Biochemist: Which surface does this nanobody cover on our target, a peptidase S24/S26A/S26B/S26C domain-containing protein from Sphingomonadales?

The target sequence is: MGTLKLFRPTPKAVTPELTLHDVPFELASHEVPFFLCDTPAGFPSPAQDDMQEPIDLGAWLVEHPAASYIMRVDGQSMSGAGINDGDLIVVNRAKKPRAGAIVVALVHGDRTLKRLRFVDGRHWLVPEAEGFADILVDEHVEIWGVVVGVARKMA

The starting nanobody is: QWQLVESGGGLVQAGGSLRLSCTASGFISDGYSSGWYRQTAGNEREWVAFIEDDGDTEYADSVKGRFTISRDNAKNTVYLQMNSLKPEDTAVYYCATDDFRGGYKESWGQGTPVTVSS

Folding the sequences together gives this model.
């Protein structure tokens, strides 16, 4: 069974009534160039035609920071969905889980990462890897949050 | 805690129609999913239809094309329109809701009987 390690990236609340004497939050933008090539034969050009607006990948991936947590994946139960051991996942706790979503669930108090499915009138937590069991959603299951993003460093 | 009340059941001739209603009251979370199930004596409950809070629907094969599930969120009511009824549709019909908040929870109504005579 895969075990998730909780990271708590709690964004600081920004007070709307800051005065000149308050210490402000410094919120650093981390934008990088964003290129889009429209043809399969070409590489993006440094000319403006291929350059898109710069992107802050953290802001792009974590749309709702106040509702979101980052967790590290410890296990292989979702490797068939491209989520591998050691990946970081972005989990939104305010989003309603629906069939098809990848979720972090508590099953008898143990954290697990599964796909939520609806089959013949019943919800199931389904792995996307061999060697893991389907889990019927019953009173022993809590859906803790919906996975909305995955991040992996390659180097 | 949800309270669910089904209504609209009764006796109908084969080929006829009925509309079942399921009205929810009490604590109602934003965006709930609902389903209809049916049960005959001595058998397990059989799933009939399901509707998500965004309106997506699914149906059991035995009722596809004849039954339509819909919802009126302003009234906290889910409907099952049953057309082209057959004697094998005779059952007690139950509505259910689910909610994943704070642990999985199901709420069930008391059921409304439907009898389809041949």
């Amino acid at each position: 069974m895969g075990t998730l390690k909780l990271f708590r990236p709690t964004p600081k609340a920004v007070t709307p009534e800051l005065t000149l004497h308050d210490v402000p939050f410094e919120l650093a933008s981390h934008e990088v160039p964003f290129f889009l090539c429209d043809t399969p034969a070409g590489f993006p050009s440094p000319a403006q035609d291929d350059m898109q607006e710069p992107i802050d990948l953290g802001a792009w991936l974590v749309e709702h920071p106040a509702a979101s947590y980052i967790m590290r994946v410890d296990g292989q139960s979702m490797s068939g969905a491209g989520i591998n051991d050691g990946d970081l996942i972005v989990v939104n706790r305010a989003k309603k889980p629906r069939a098809g979503a990848i979720v972090v669930a508590l099953v008898h108090g143990d954290r697990t990462l599964k796909r939520l499915r609806f089959v013949d009138g019943r919800h199931w937590l389904v792995p996307e890897a061999e060697g893991f069991a389907d889990i019927l959603v019953d009173e022993h299951v809590e859906i803790w949050g919906v996975v909305v993003g995955v991040a992996r460093k390659m180097a | 805690q949800w309270q669910l009340v089904e209504s609209g059941g009764g006796l109908v001739q084969a080929g006829g129609s009925l509309r079942l209603s399921c009205t929810a009251s009490g604590f109602i979370s934003d965006g709930y999913s609902s389903g209809w199930y049916r049960q005959t004596a001595g058998n397990e409950r059989e799933w009939v239809a399901f509707i998500e809070d965004d309106g997506d629907t699914e149906y059991a094969d035995s009722v596809k094309g004849r039954f339509t599930i819909s919802r009126d969120n302003a009234k906290n009511t889910v409907y099952l329109q049953m057309n082209s009824l057959k004697p094998e549709d005779t059952a007690v019909y139950y509505c259910a809701t689910d909610d994943f908040r704070g642990g999985y929870k199901e709420s069930w109504g008391q059921g409304t009987p439907v009898t389809v005579s041949s």

Structural biologist: It covers a patch of strands and loops, including the target's basic Lys96 and Arg98, aromatic Phe118 and His123, and nonpolar Val137 and Ile143. Numbering is sequential along each chain, with no antibody scheme. All structures and binding effects here are computed rather than measured.

Biochemist: What's the binding verdict on the first round, p.Asp53Gln in CDR2?

Structural biologist: Favorable: predicted binding is stronger, and this becomes the working design. Aspartate lies against target Lys96 and forms a salt bridge with Arg98; glutamine gives up that bridge and rests on Lys96 and Pro97. The pose shifts, so binder Asp56 pairs with target Arg98, and binder Glu52 and Phe100 gain hydrogen bonds to target His123 and Ile143, respectively. That rearrangement may outweigh the losses, which include binder Ser33's bond to target Lys96.

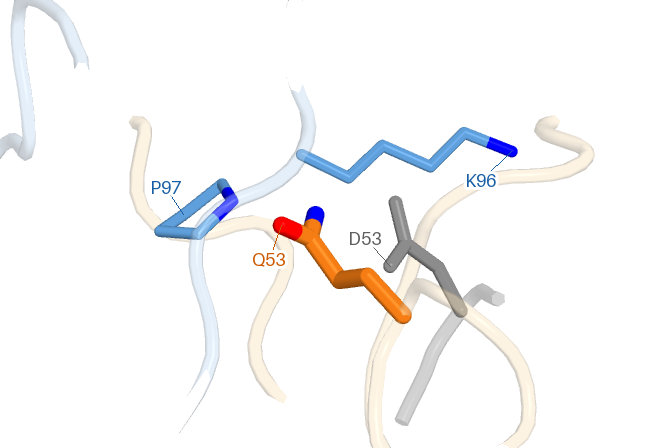
The p.Asp53Gln site, with the old binder laid onto the new pose, shows the old side chain in gray, the new in orange, and target Lys96 and Pro97 in blue. Here and below, any dashes link polar atoms that lie close in one sampled model; the text goes by what most predictions agree on, which may be fewer bonds.

Biochemist: Will p.Phe100Trp in CDR3 let the binder engage the target more strongly?

Structural biologist: No, far less strongly, by prediction. Phenylalanine nestles among target Pro97, His123, Val137 and Ile143, with a backbone hydrogen bond to Ile143. Tryptophan yields no reliable pose, perhaps because its larger ring cannot fit there.

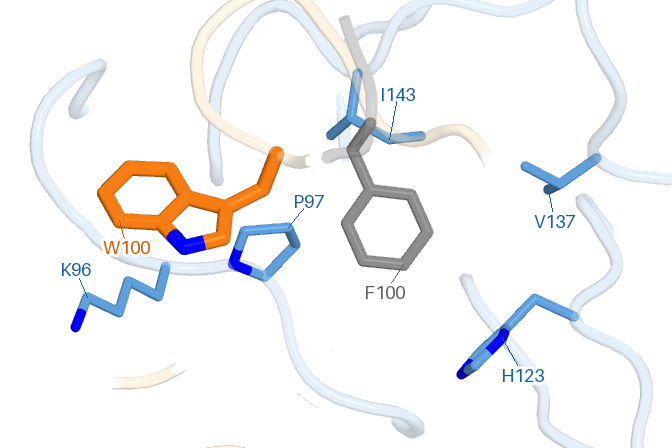
The p.Phe100Trp site is shown with target Pro97, His123, Val137 and Ile143.

Biochemist: Tell me if p.Tyr104Gly, also in CDR3, compromises binding.

Structural biologist: Yes, predicted binding is severely compromised. In the working design, tyrosine hydrogen-bonds to target Arg122 and lies against both it and Asp138. Glycine removes the side chain and may loosen the loop, and no dependable pose emerges.

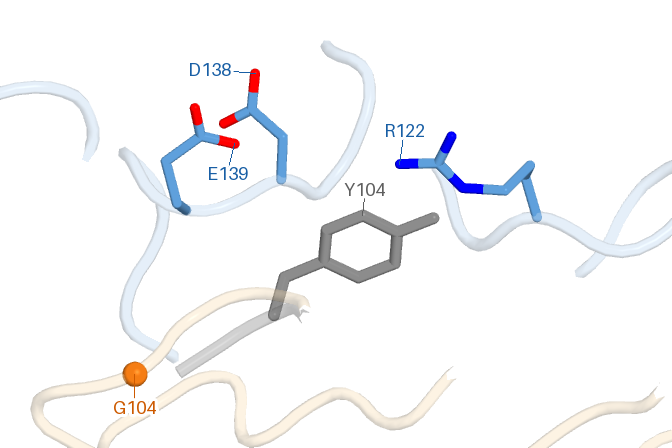
The p.Tyr104Gly variant is laid onto the earlier pose beside target Arg122, Asp138 and Glu139.

Biochemist: Imagine the working design with only p.Tyr104His changed. How would its affinity compare?

Structural biologist: Its expected affinity is much lower. Histidine offers a ring and hydrogen-bonding groups, yet the binder cannot be placed with confidence. The shorter side chain may be unable to reproduce tyrosine's contacts with target Arg122 and Asp138.

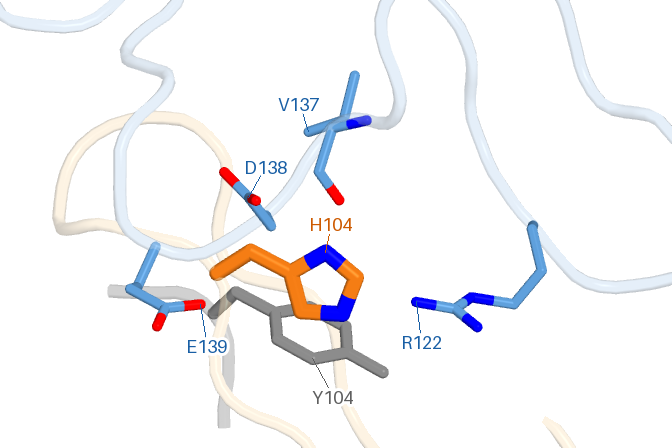
The p.Tyr104His site appears with target Arg122, Val137, Asp138 and Glu139.

Biochemist: What's the verdict on p.Glu58Leu in CDR2?

Structural biologist: Favorable: modelled binding is stronger, so leucine joins Gln53 in the working design. Glutamate only grazes target Phe118, whereas leucine packs against it. A nonpolar side chain probably suits that ring better than a carboxylate, which prefers water. Binder Asp56 also settles against target Arg98, and binder Arg101 no longer sits near the like-charged target Arg93.

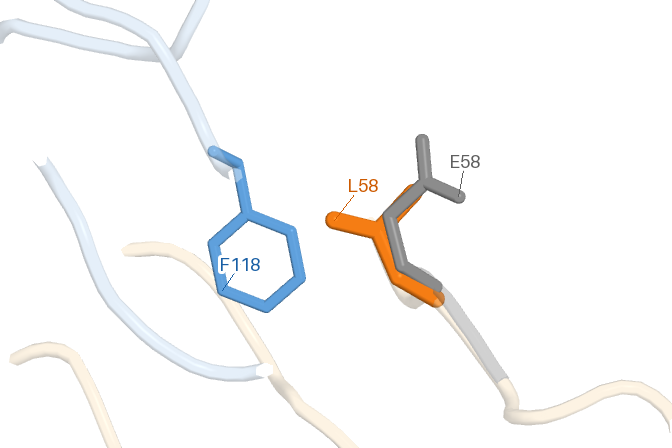
The p.Glu58Leu site is shown beside target Phe118.

Biochemist: Will p.Gly102Met in CDR3 make the binder engage more strongly?

Structural biologist: No, less strongly in the prediction. Glycine makes a backbone hydrogen bond with target Val141, while methionine finds no lasting contact, and binder Tyr104 loses its bond to target Arg122. Glycine may allow a loop shape that methionine disfavors.

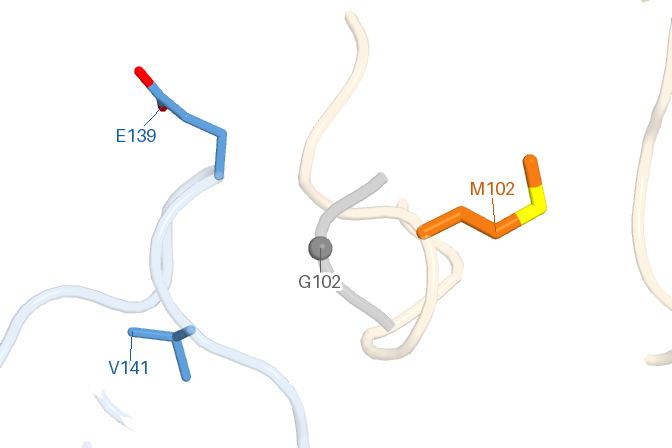
The p.Gly102Met site appears with target Glu139 and Val141.

Biochemist: Tell me if p.Gln53Asp, restoring the starting residue, compromises binding.

Structural biologist: Yes, computed binding falls sharply. Glutamine rests on target Lys96, and with aspartate there is no trustworthy pose. The direction agrees with the first round, but the contacts don't explain the size, since the starting design docks with aspartate here. A basic patch apparently doesn't favor an acid at every neighboring position.

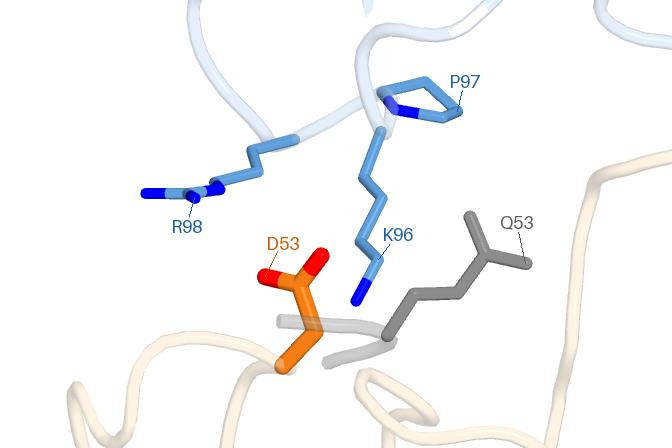
The p.Gln53Asp site is shown with target Lys96, Pro97 and Arg98.

Biochemist: Suppose the only difference is p.Phe50Val in CDR2. How would affinity compare?

Structural biologist: Predicted affinity is far lower than the working design's. Phenylalanine spans target Phe118 and His123, while valine reaches only Phe118. Despite some new contacts elsewhere, binder Tyr104 loses its hydrogen bond to target Arg122 and its packing on Asp138, and binder Glu106 loses a salt bridge to that arginine. The ring may therefore help seat the wider interface.

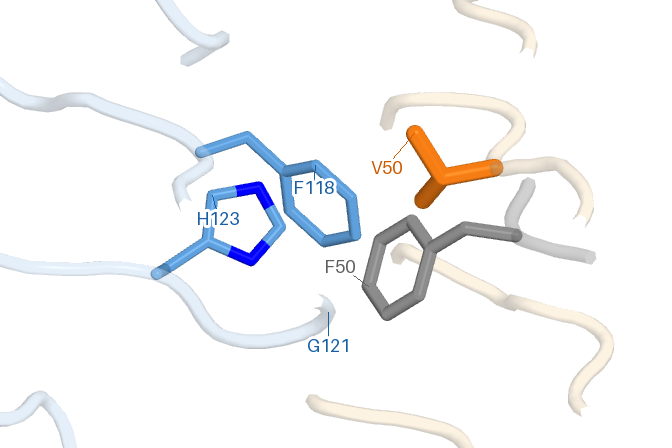
The p.Phe50Val site appears with target Phe118, Gly121 and His123.

Biochemist: What's the binding verdict on p.Tyr104Ser?

Structural biologist: Unfavorable: much weaker predicted binding. Tyrosine now lies against target Arg122, Asp138 and Glu139 and hydrogen-bonds to the arginine; serine gives no convincing pose. Taken with glycine and histidine, this suggests that neither a hydroxyl nor a smaller ring replaces tyrosine's reach and broad face.

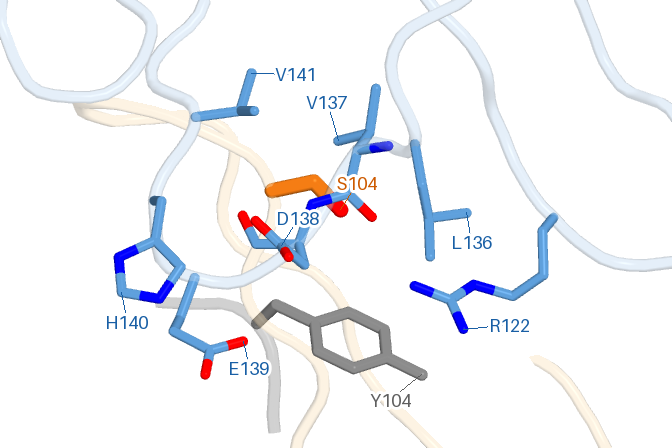
The p.Tyr104Ser variant is laid onto the earlier pose near target Arg122 and Leu136 through Val141.

Biochemist: With binder Leu58 in place, will p.Phe100Trp give stronger engagement?

Structural biologist: No, it is again predicted to be far weaker. Phenylalanine still sits among target Pro97, His123, Val137 and Ile143, and tryptophan again leaves the placement uncertain, consistent with limited room there.

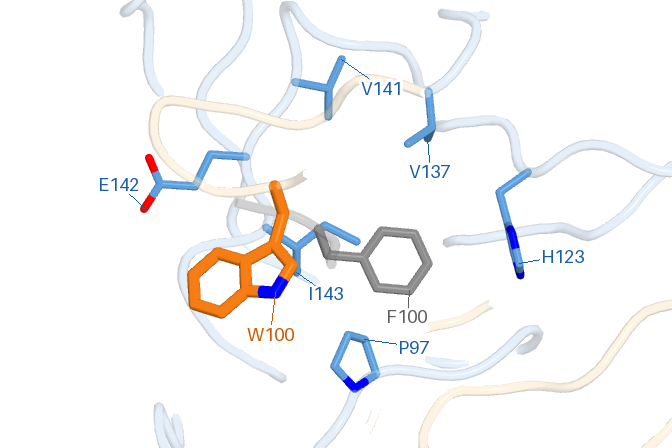
The p.Phe100Trp variant is laid onto the earlier pose with target Pro97, His123, Val137 and Ile143.

Biochemist: Tell me whether p.Leu58Asp compromises binding.

Structural biologist: Yes, modelled binding weakens. Leucine's packing on target Phe118 dwindles to a glancing touch, and binder Glu52 and Asp56 stop packing against target Arg98. Both acids tried at this position trail leucine, which supports a preference for nonpolar contact.

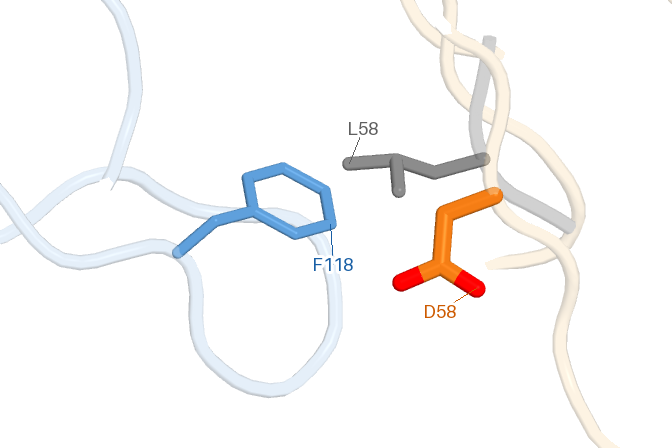
The p.Leu58Asp site is shown beside target Phe118.

Biochemist: Imagine a version differing only by p.Asp30Asn in CDR1. How would its affinity compare?

Structural biologist: Expected affinity is comparable, and the working design keeps aspartate. It only brushes target Lys96, and asparagine makes no consistent contact, so there seems little to lose in this pose.

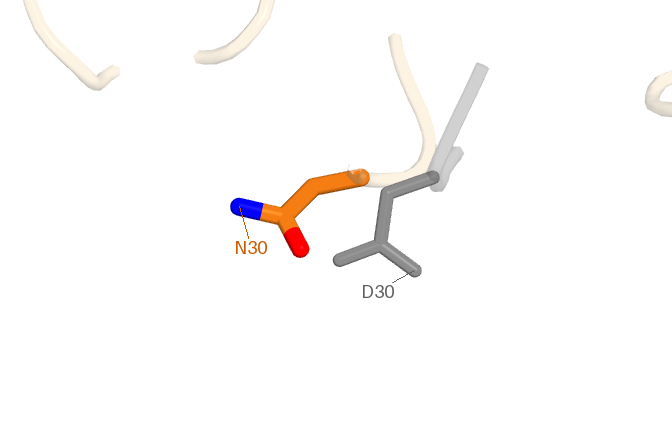
The p.Asp30Asn site has no target residue close enough to be drawn.

Biochemist: What's the verdict on p.Glu52Gly in CDR2?

Structural biologist: Unfavorable: computed binding is far weaker. Glutamate lies along target Arg98 and hydrogen-bonds to His123 and the backbone of Ala99. With glycine, the binder adopts a different pose, in which this position just skims target Arg93. The glutamate probably helps set the binder's orientation.

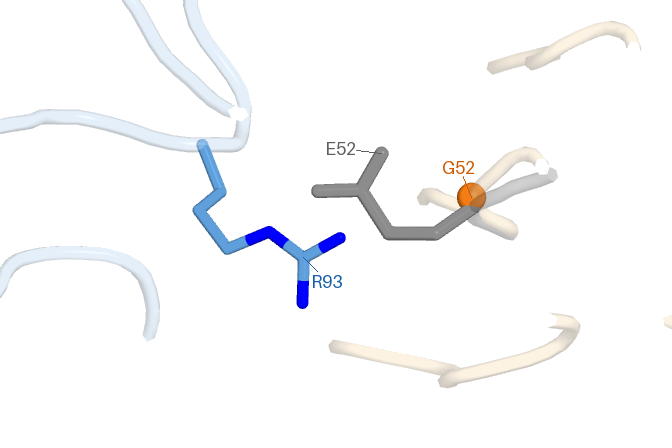
The p.Glu52Gly site appears near target Arg93, with the old binder laid onto the new pose.

Biochemist: Will p.Gly103Pro in CDR3 let the binder engage more strongly?

Structural biologist: Yes, more strongly by prediction, and the substitution is carried forward. Glycine has no stable contact, and proline only lightly touches target Glu139, Val141 and Glu142, so the benefit may come from stiffening the loop. Binder Tyr104 gains packing on target Val137 and a backbone hydrogen bond with Val141, while binder Asp30 gains a salt bridge to target Lys96. In exchange, binder Glu52 loses its bond to target His123, and binder Phe100 loses its contact with target Val137 and its backbone bond to Ile143.

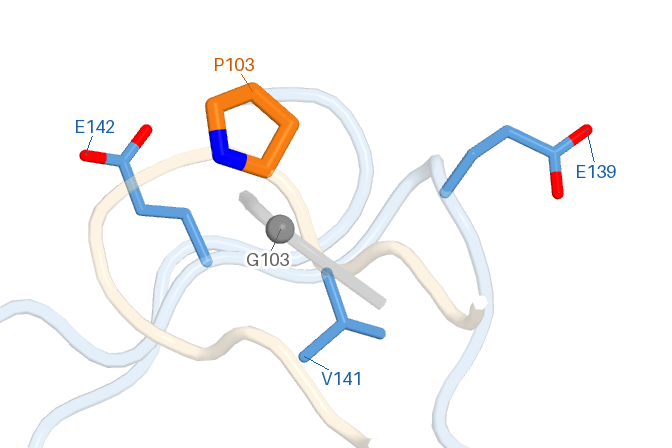
The p.Gly103Pro site appears with target Glu139, Val141 and Glu142, with the old binder laid onto the new pose.

Biochemist: Tell me if p.Asp30Phe compromises binding.

Structural biologist: Yes, predicted binding suffers greatly. Aspartate now forms a salt bridge with target Lys96, and phenylalanine gives no credible pose. Lost charge, added bulk or both could be responsible; the tolerated asparagine is smaller and belongs to a design without that bridge.

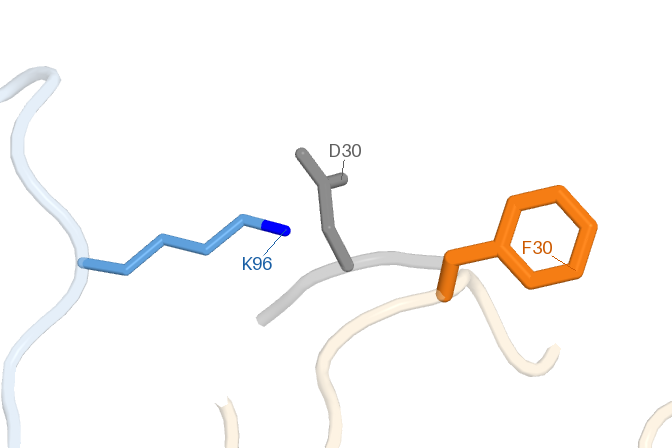
The p.Asp30Phe site is shown beside target Lys96.

Biochemist: Which design comes out best overall?

Structural biologist: The one carrying p.Asp53Gln/p.Glu58Leu/p.Gly103Pro. It is predicted to bind far better than the start, with a confidently modelled interface.

Its sequence is: QWQLVESGGGLVQAGGSLRLSCTASGFISDGYSSGWYRQTAGNEREWVAFIEQDGDTLYADSVKGRFTISRDNAKNTVYLQMNSLKPEDTAVYYCATDDFRGPYKESWGQGTPVTVSS

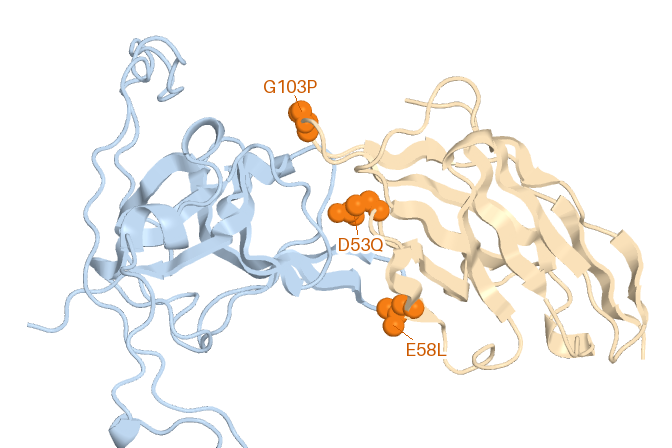
The whole final complex shows the target in pale blue and the binder in pale orange, with side chains that differ from the start as orange spheres.

Biochemist: So what does this target want from a binder?

Structural biologist: The predictions favor nonpolar cover for target Phe118, supplied by binder Trp47, Phe50 and Leu58, with binder Tyr37 bonding to the backbone of target Gly121. In CDR3, they favor Phe100 against target Pro97, His123 and Ile143, and Tyr104 against target Val137 and Asp138, with flexible Gly102 and rigid Pro103 in the binder loop between them.

At the target's basic loop, they favor precisely placed polar groups: binder Asp30 for target Lys96, binder Asp54 and Asp56 for target Arg98, and binder Glu52 and neutral Gln53 for the target backbone at Ala99 and Pro97.

On the binder, they argue against acids at 53 and 58, smaller side chains at 50, 52 and 104, and added bulk such as phenylalanine at 30, tryptophan at 100 or methionine at 102.